# An antibody Fv against ribosomal protein eS6, side chain by side chain

The starting design is an antibody Fv that sets loops from both its heavy and light chains against the small ribosomal subunit protein eS6 of Candidatus Bathyarchaeota. Every structure and outcome here comes from a predictive model, with nothing measured at the bench.

Target sequence: MPVLIISDPENGTSRKVEIDDQRLRSLVGTRIGSTIDGAVAEMQGYKLKLTGGTDKDGIPMRPDVHGSVKTSVVLSGGVGYKPKNKGEKKRKMVRGNTVNTDTTYLNFTIVDKPKGRKKEEQEPEPEPEPEIDEEEVEEQE

Starting design: VH: QVQLVQSGAEVKKPGASVKVSCKASGYTFTYDFLNWVRQAPGQGLEWMGEILLENGSTYYDEKFQGRVTMTRDTSISTAYMELSRLRSDDTAVYYCARTDDDSGQSLLYWGQGTTVTVSS VL: DIQMTQSPSFLSASVGDRVTITCRASQSIVFVLAWYQQKPEKAPKRLIYKADILDSGVPSRFSGSGSGTEFTLTISSLQPEDFATYYCQQILNFPATFGQGTKLEIK

The predicted pose of the binder on its target:
Amino acid sequence: MPVLIISDPENGTSRKVEIDDQRLRSLVGTRIGSTIDGAVAEMQGYKLKLTGGTDKDGIPMRPDVHGSVKTSVVLSGGVGYKPKNKGEKKRKMVRGNTVNTDTTYLNFTIVDKPKGRKKEEQEPEPEPEPEIDEEEVEEQE
Amino acid sequence: QVQLVQSGAEVKKPGASVKVSCKASGYTFTYDFLNWVRQAPGQGLEWMGEILLENGSTYYDEKFQGRVTMTRDTSISTAYMELSRLRSDDTAVYYCARTDDDSGQSLLYWGQGTTVTVSS
Amino acid sequence: DIQMTQSPSFLSASVGDRVTITCRASQSIVFVLAWYQQKPEKAPKRLIYKADILDSGVPSRFSGSGSGTEFTLTISSLQPEDFATYYCQQILNFPATFGQGTKLEIK
């Protein structure tokens, strides 16, 4: 089952969200460093940044390897390789920085949260913030 | 509203460099990637590379590797693309463009384009 | 590199026609493909992302379909403002290549 690990840097906490394959499909093409809408994790109004992940075979994604497939790279260290001796390099299988249908563990960090509104100073009537939620699409010149 | 406003047209001689700016407004500048795409007269779109605006990390198409440098200045919400050792076939309109959330990194917001003409 | 090949390169059609443009990838891009419309001397405008998702504000006469290596943009009933050049782009792998374009002209 695909799993999202969502970290909140403000609180120092994290939570685990299981998603179905259809929701994972909506994330295909997301790259490490990309920001997404939190709706995929039922976190409406949040913005989440992809920071990493692991495929179904336990092979980690690397931010410096571009693409969505497994590939063999020469590593001196970092994600996927811890050398036994200083300066030792080894060819290792890694996954690129782009989500695909088999990247089943994905790590996100919260980068924006929905604004809270204090209810006690206003009537709870539907006082939508008119036009404040609307952004005009600027016409091309 | 999101806007990307590019610097004005440039005329250059072969061997020179050009630096095109792209100033963003109406959106949090450091979210996600900004891309550079060019289009030679009468030709199609050509992807040049991208920069992650948060930290400045770049990835360039191999054909521009060694000639292109993409940078940004977060204090003024501006990205830059510099192309060196210009040739006549670098004559093109250069666009900055950026993605939005959940679009698979496709390019929603485009600058107006900057015409660079390389002629002797 | 993944090559993106559009067909046809030129298309002549009348207002009200149904038009289909295809885009073929040299290897699978799953569904990570966008369609753009470009009018003369203007920046491209995104119409569709992830193969079949229509952007906000894009008329419903535009639709996309496909997965793997073969993708289609359809305009169900051409309008005068639809005469433009159309590009596909794959963004699953790098470089994020565009197709060569399809110029749609009035008949």

Numbering runs sequentially along each chain. Antibody residues are always marked heavy or light, and unmarked residues belong to the target.

The heavy chain lies along the target's strands, with heavy Tyr31 against Lys47 and Val111 and salt bridges from heavy Asp101 to Lys47 and heavy Glu54 to Lys49. In a target loop, Arg31 pairs with heavy Glu50 and rests against light Phe94. Light Phe31 covers Arg25 and Val28, in and just beyond a short helix. Each step is compared with the baseline, the best design so far.

## Around the heavy and light loops

Step 1 puts tyrosine in place of heavy Asp102, which lies against Asp37 and hydrogen-bonds to its backbone despite their shared negative charge. Computed binding is essentially unchanged, and the baseline stays. The tyrosine still touches Asp37, so relief from repulsion may offset the lost bond.

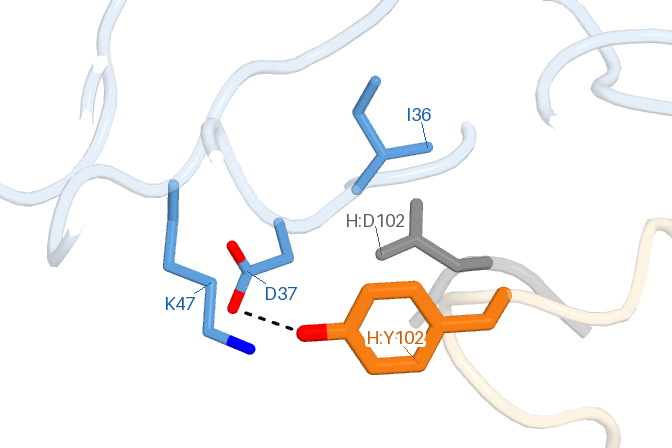
Tyrosine in place of heavy Asp102 near Ile36, Asp37 and Lys47, with the old side chain gray, the new one orange and target residues blue. Here and below, any dashes link polar atoms that lie close in one sampled model; a bond that most other predictions lack is treated as absent in the text.

Step 2 combines asparagine in place of heavy Tyr31, glutamine in place of heavy Phe33 and leucine in place of light Lys50. The tyrosine contacts Lys47 and Val111, the phenylalanine grazes Arg31 through Ser34, and the lysine bonds to the Ser26 backbone. The variant underperforms badly in silico. It cannot be placed reliably, and although losing aromatic surface may hurt, no single replacement can be blamed.

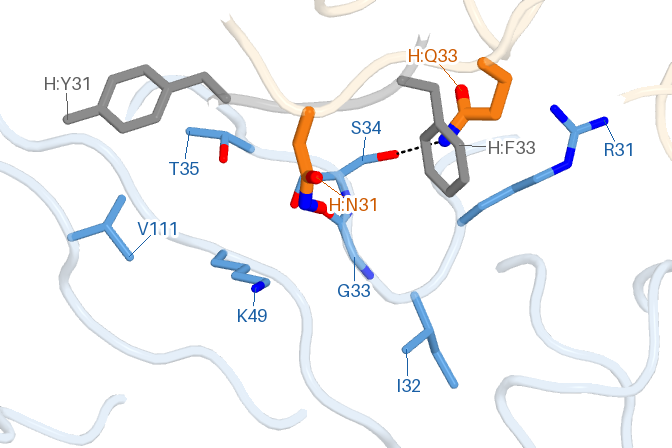
Asparagine in place of heavy Tyr31 and glutamine in place of heavy Phe33, with Arg31 through Thr35 and Val111.

Step 3 tries threonine in place of light Val30, at the fringe of Val28 and Asn100. Computed binding goes down. Threonine adds polarity with little change in shape, but with no dependable pose, the contacts offer no explanation.

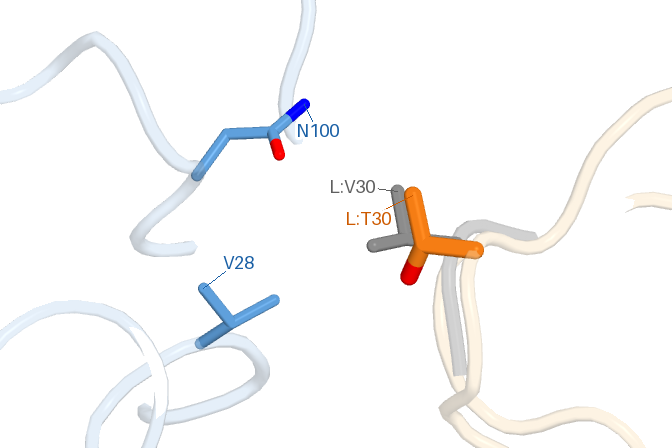
Threonine in place of light Val30, beside Val28 and Asn100.

In step 4, isoleucine stands in place of light Phe94, whose ring rests on Arg31 and His66. By the model, this design is less likely to bind. Its geometry is uncertain, but a flat ring plausibly suits the planar groups of arginine and histidine better than a branched chain does.

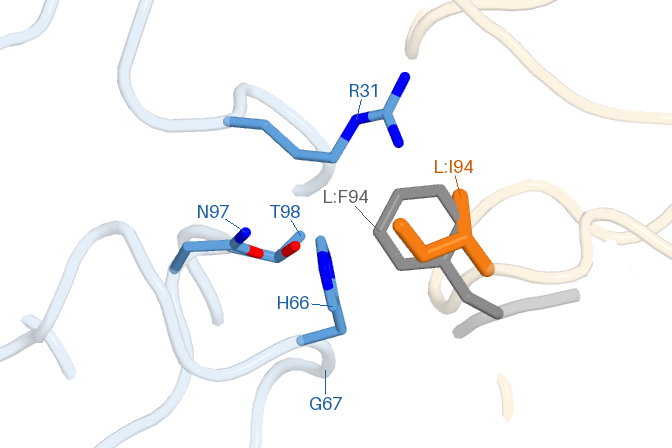
Isoleucine in place of light Phe94, near Arg31, His66 and Gly67.

## CDR-H1 and the target's strands

Step 5 introduces tyrosine in place of heavy Asp32, which touches Ser34 and bonds to the Thr35 backbone. Computed binding goes up, making this the baseline. The new ring only brushes Thr35 and Lys47, but the main chain of heavy Tyr31 now hydrogen-bonds to Thr35, and that of heavy Asp101 to the Asp37 backbone. The benefit seems indirect, coming from how the neighboring backbone settles against the strand.

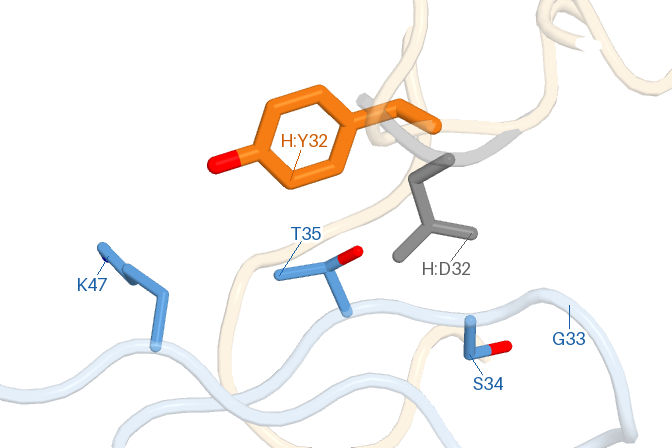
Tyrosine in place of heavy Asp32, with Ser34, Thr35 and Lys47.

Step 6 sets lysine in place of heavy Tyr31, which now lies against Thr35 and Val111 and hydrogen-bonds to both. The model finds binding far less likely. No trustworthy pose emerges, though losing the ring and bringing positive charge toward Lys47 could both be costly.

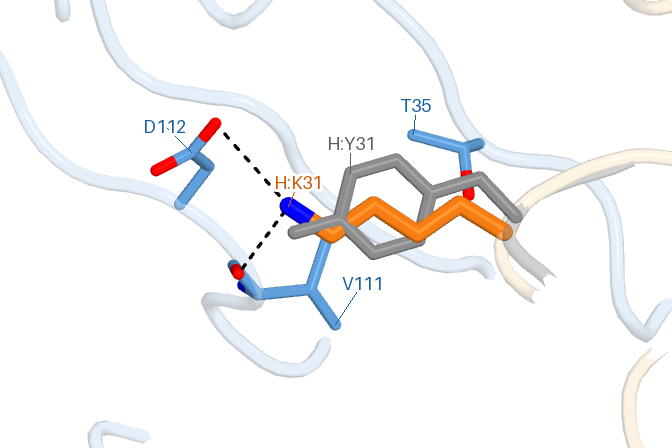
Lysine in place of heavy Tyr31, near Thr35, Val111 and Asp112.

Step 7 adds just a hydroxyl, with tyrosine in place of heavy Phe33, which by now leans on Arg31. It outperforms the baseline in silico and is carried forward. The ring keeps its contact and gains a hydrogen bond to the Ile32 backbone, while heavy Tyr31 gains one to Asp112. The hydroxyl probably helps by finding a partner without sacrificing packing.

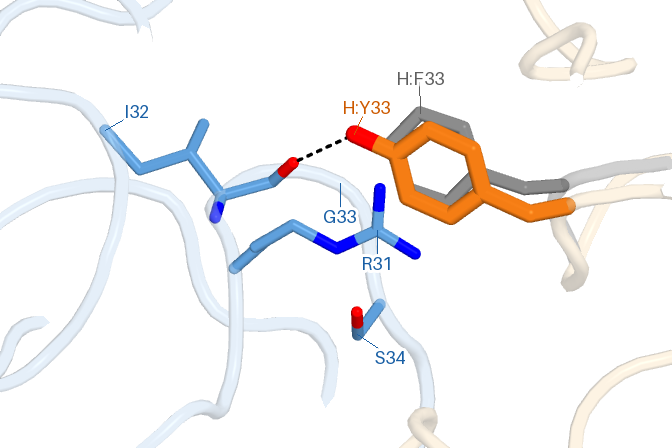
Tyrosine in place of heavy Phe33, alongside Arg31 through Ser34.

Step 8 tests aspartate in place of heavy Tyr31, whose contacts span Thr35, Lys47, Val111 and Asp112. Computed binding falls. Aspartate holds on to Thr35 alone, which suggests that a negative charge is no substitute for the ring's reach, even with a target lysine nearby.

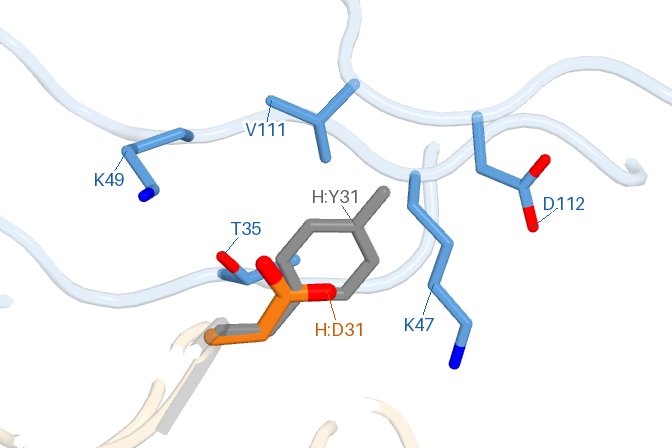
Aspartate in place of heavy Tyr31, among Thr35, Lys47, Val111 and Asp112.

## CDR-H3, CDR-L2 and the short helix

Step 9 brings tyrosine in place of heavy Asp102, tyrosine in place of heavy Gln105 and threonine in place of light Lys50. Beforehand, the aspartate skims Ile36, the glutamine touches Gly29 and bonds to the Val28 backbone, and the lysine bonds to the Ser26 backbone. The combination is more likely to bind, by the model, and all three replacements enter the baseline.

Heavy Tyr102 just reaches Ser26, and heavy Tyr105 covers Gly29. Light Thr50 sits against Arg25 and bonds to it through its own backbone. Around them, light Asp52 forms a salt bridge with Arg25, light Phe31 reaches Thr101, and the light Ile91 backbone bonds to Arg31. The light chain appears better seated, although this step alone cannot divide the credit.

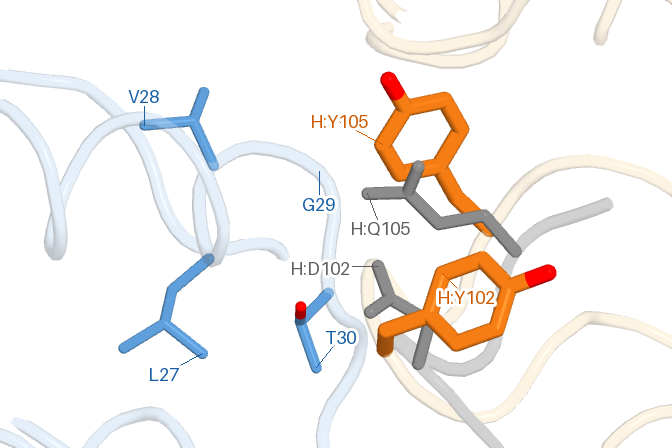
Tyrosines in place of heavy Gln105 and heavy Asp102, with Leu27 through Thr30.

Step 10 restores lysine in place of light Thr50, the neighbor of Arg25. Computed binding drops sharply. The pose shifts, lysine returns to Ser26, and both the contact of light Phe31 with Thr101 and the bond from light Ile91 to Arg31 disappear. This isolates threonine as important in this background, perhaps because a compact residue lets the light chain settle by the helix.

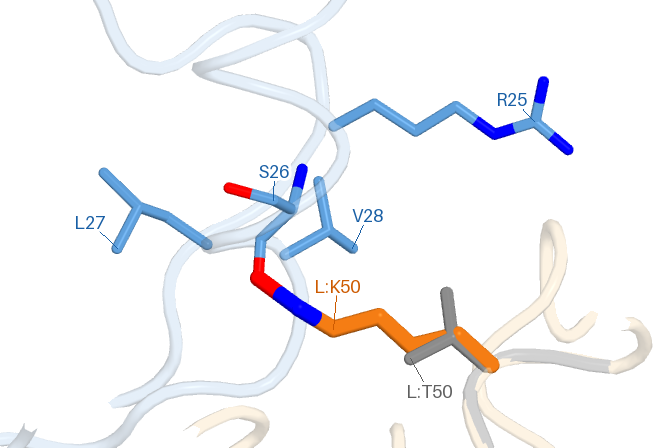
Lysine in place of light Thr50 near Arg25 through Val28, with the old binder laid onto the new pose.

## The target's loops and the adjoining strand

Step 11 puts tyrosine in place of heavy Glu50, the salt-bridge partner of Arg31. The design underperforms in silico. Tyrosine lies against Arg31 and His66 and hydrogen-bonds to His66 and Asn97, while light Val32 loses Val28. The added contacts apparently do not repay the loss of the charge pair and that packing.

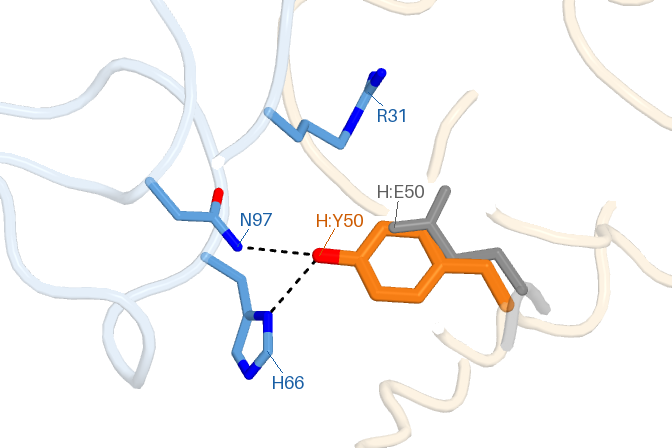
Tyrosine in place of heavy Glu50, with Arg31, His66 and Asn97.

Step 12 uses asparagine in place of heavy Tyr31, leucine in place of heavy Asp101 and asparagine in place of heavy Tyr105. The old residues respectively span Thr35, Lys47, Val111 and Asp112, pair with Lys47 beside Asp37, and cover Gly29. Binding becomes less likely, by the model.

In a shifted pose, heavy Asn31 keeps only Thr35, heavy Leu101 lies along Thr35 to Asp37, and heavy Asn105 touches Arg31 and bonds to the Gly29 backbone. The missing rings and salt bridge are all plausible costs, but their shares cannot be separated.

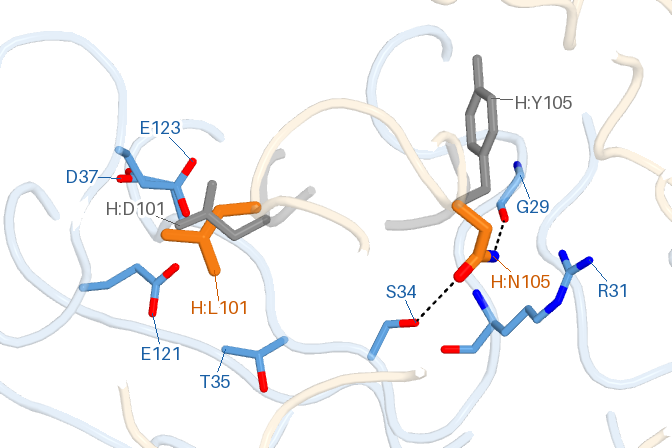
Leucine in place of heavy Asp101 and asparagine in place of heavy Tyr105 near Gly29, Arg31, Thr35 and Asp37, with the old binder laid onto the new pose.

Step 13 tries phenylalanine in place of light Leu92, which rests on Ser68. Computed binding goes down. The ring keeps Ser68 and reaches Asn100, but neighboring light Ile91 loses its backbone bond to Arg31. The extra bulk may nudge the loop out of position.

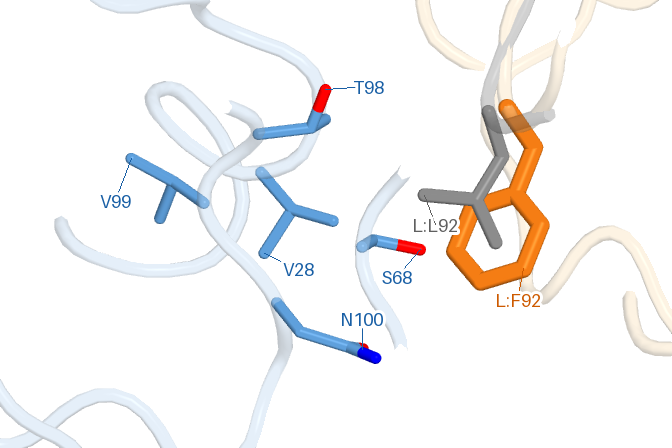
Phenylalanine in place of light Leu92, near Val28, Ser68 and Asn100.

Step 14 joins aspartate in place of heavy Tyr32, valine in place of heavy Leu52 and isoleucine in place of heavy Ser103. The tyrosine brushes Thr35 and Lys47, the leucine covers Gly33, and the serine's backbone bonds to Thr30. In silico, the variant underperforms by a wide margin. Its placement is unresolved, and while undoing step 5 may contribute, either other replacement could too.

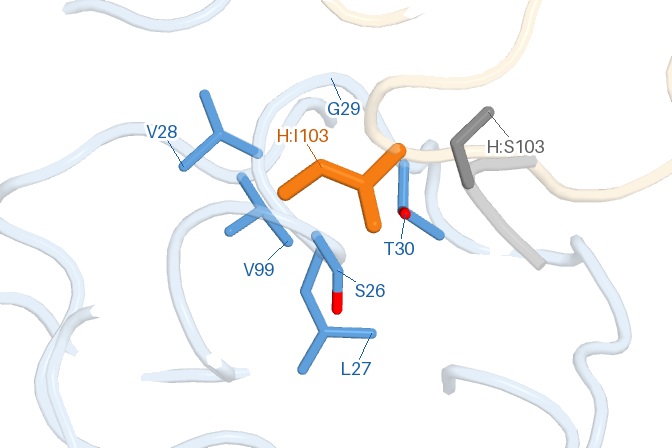
Isoleucine in place of heavy Ser103 near Ser26 through Thr30, with the variant laid onto the earlier design's pose.

## The light chain beside Arg25 and Val28

Step 15 sets tryptophan in place of light Thr50, which contacts Arg25. Computed binding falls steeply. Like lysine, tryptophan meets Ser26 instead, and light Phe31 loses Thr101. Such different side chains giving similar results suggests that size matters more than charge here.

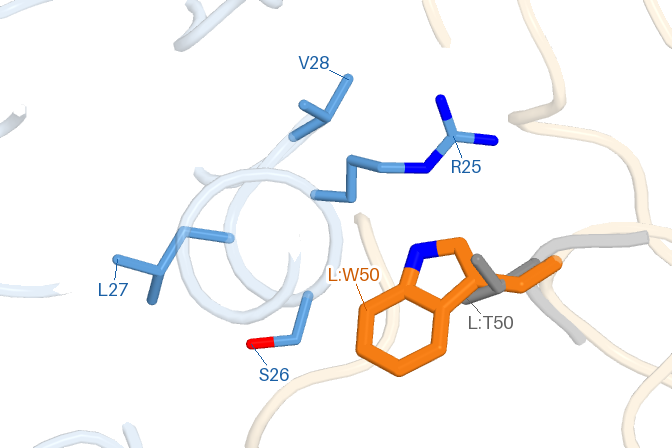
Tryptophan in place of light Thr50, alongside Arg25 through Val28.

Step 16 combines proline in place of heavy Tyr102, leucine in place of light Val32 and methionine in place of light Thr50. The old residues respectively graze Ser26, rest on Val28 and engage Arg25. The model rates this design much less likely to bind. With no reliable pose, the cause stays open: methionine fits the pattern of long side chains at light position 50, but proline could also distort its loop, and leucine could crowd Val28.

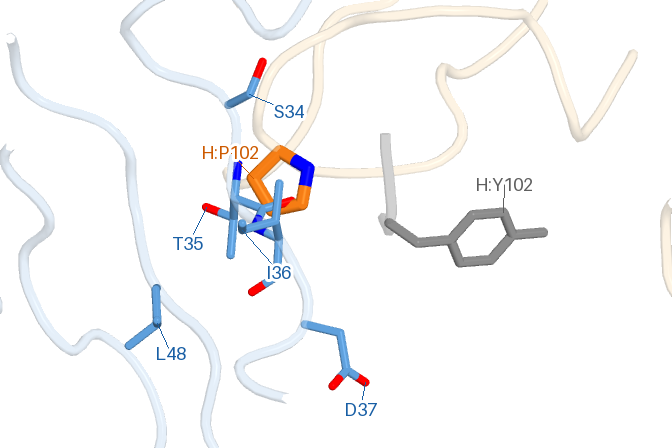
Proline in place of heavy Tyr102 near Ser34 through Asp37, with the variant laid onto the earlier design's pose.

## The whole interface

The best design is the baseline from step 9, far more likely to bind than the start, by the model. It carries heavy Tyr32, heavy Tyr33, heavy Tyr102, heavy Tyr105 and light Thr50.

Best design: VH: QVQLVQSGAEVKKPGASVKVSCKASGYTFTYYYLNWVRQAPGQGLEWMGEILLENGSTYYDEKFQGRVTMTRDTSISTAYMELSRLRSDDTAVYYCARTDDYSGYSLLYWGQGTTVTVSS VL: DIQMTQSPSFLSASVGDRVTITCRASQSIVFVLAWYQQKPEKAPKRLIYTADILDSGVPSRFSGSGSGTEFTLTISSLQPEDFATYYCQQILNFPATFGQGTKLEIK

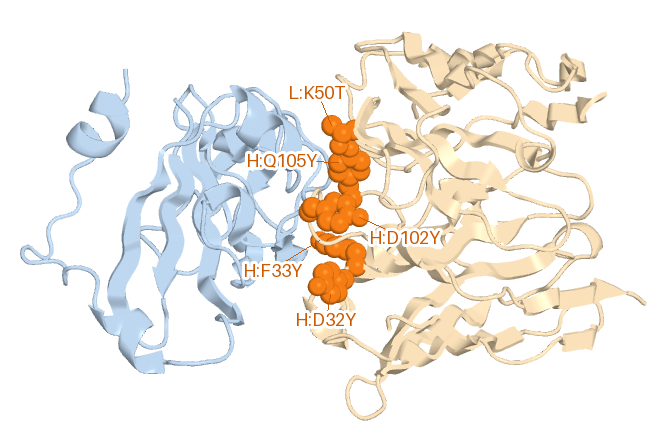
The whole complex, with the target pale blue, the binder pale orange and side chains that differ from the start as orange spheres.

Along the target's strands, the predictions favor tyrosine at heavy 31 to span Thr35, Lys47, Val111 and Asp112, at heavy 32 for apparently indirect support, and at heavy 33 to reach the Ile32 backbone. Around Arg31, they favor an acidic partner at heavy 50 and an aromatic face at light 94. Beside Arg25, they favor compact threonine at light 50. The individual value of heavy Tyr102 and heavy Tyr105 remains unproven.

The predictions argue against charged replacements at heavy 31, long or bulky side chains at light 50, threonine at light 30 and phenylalanine at light 92. They also caution against adding side-chain contacts at the expense of the salt bridge or backbone hydrogen bond that holds Arg31.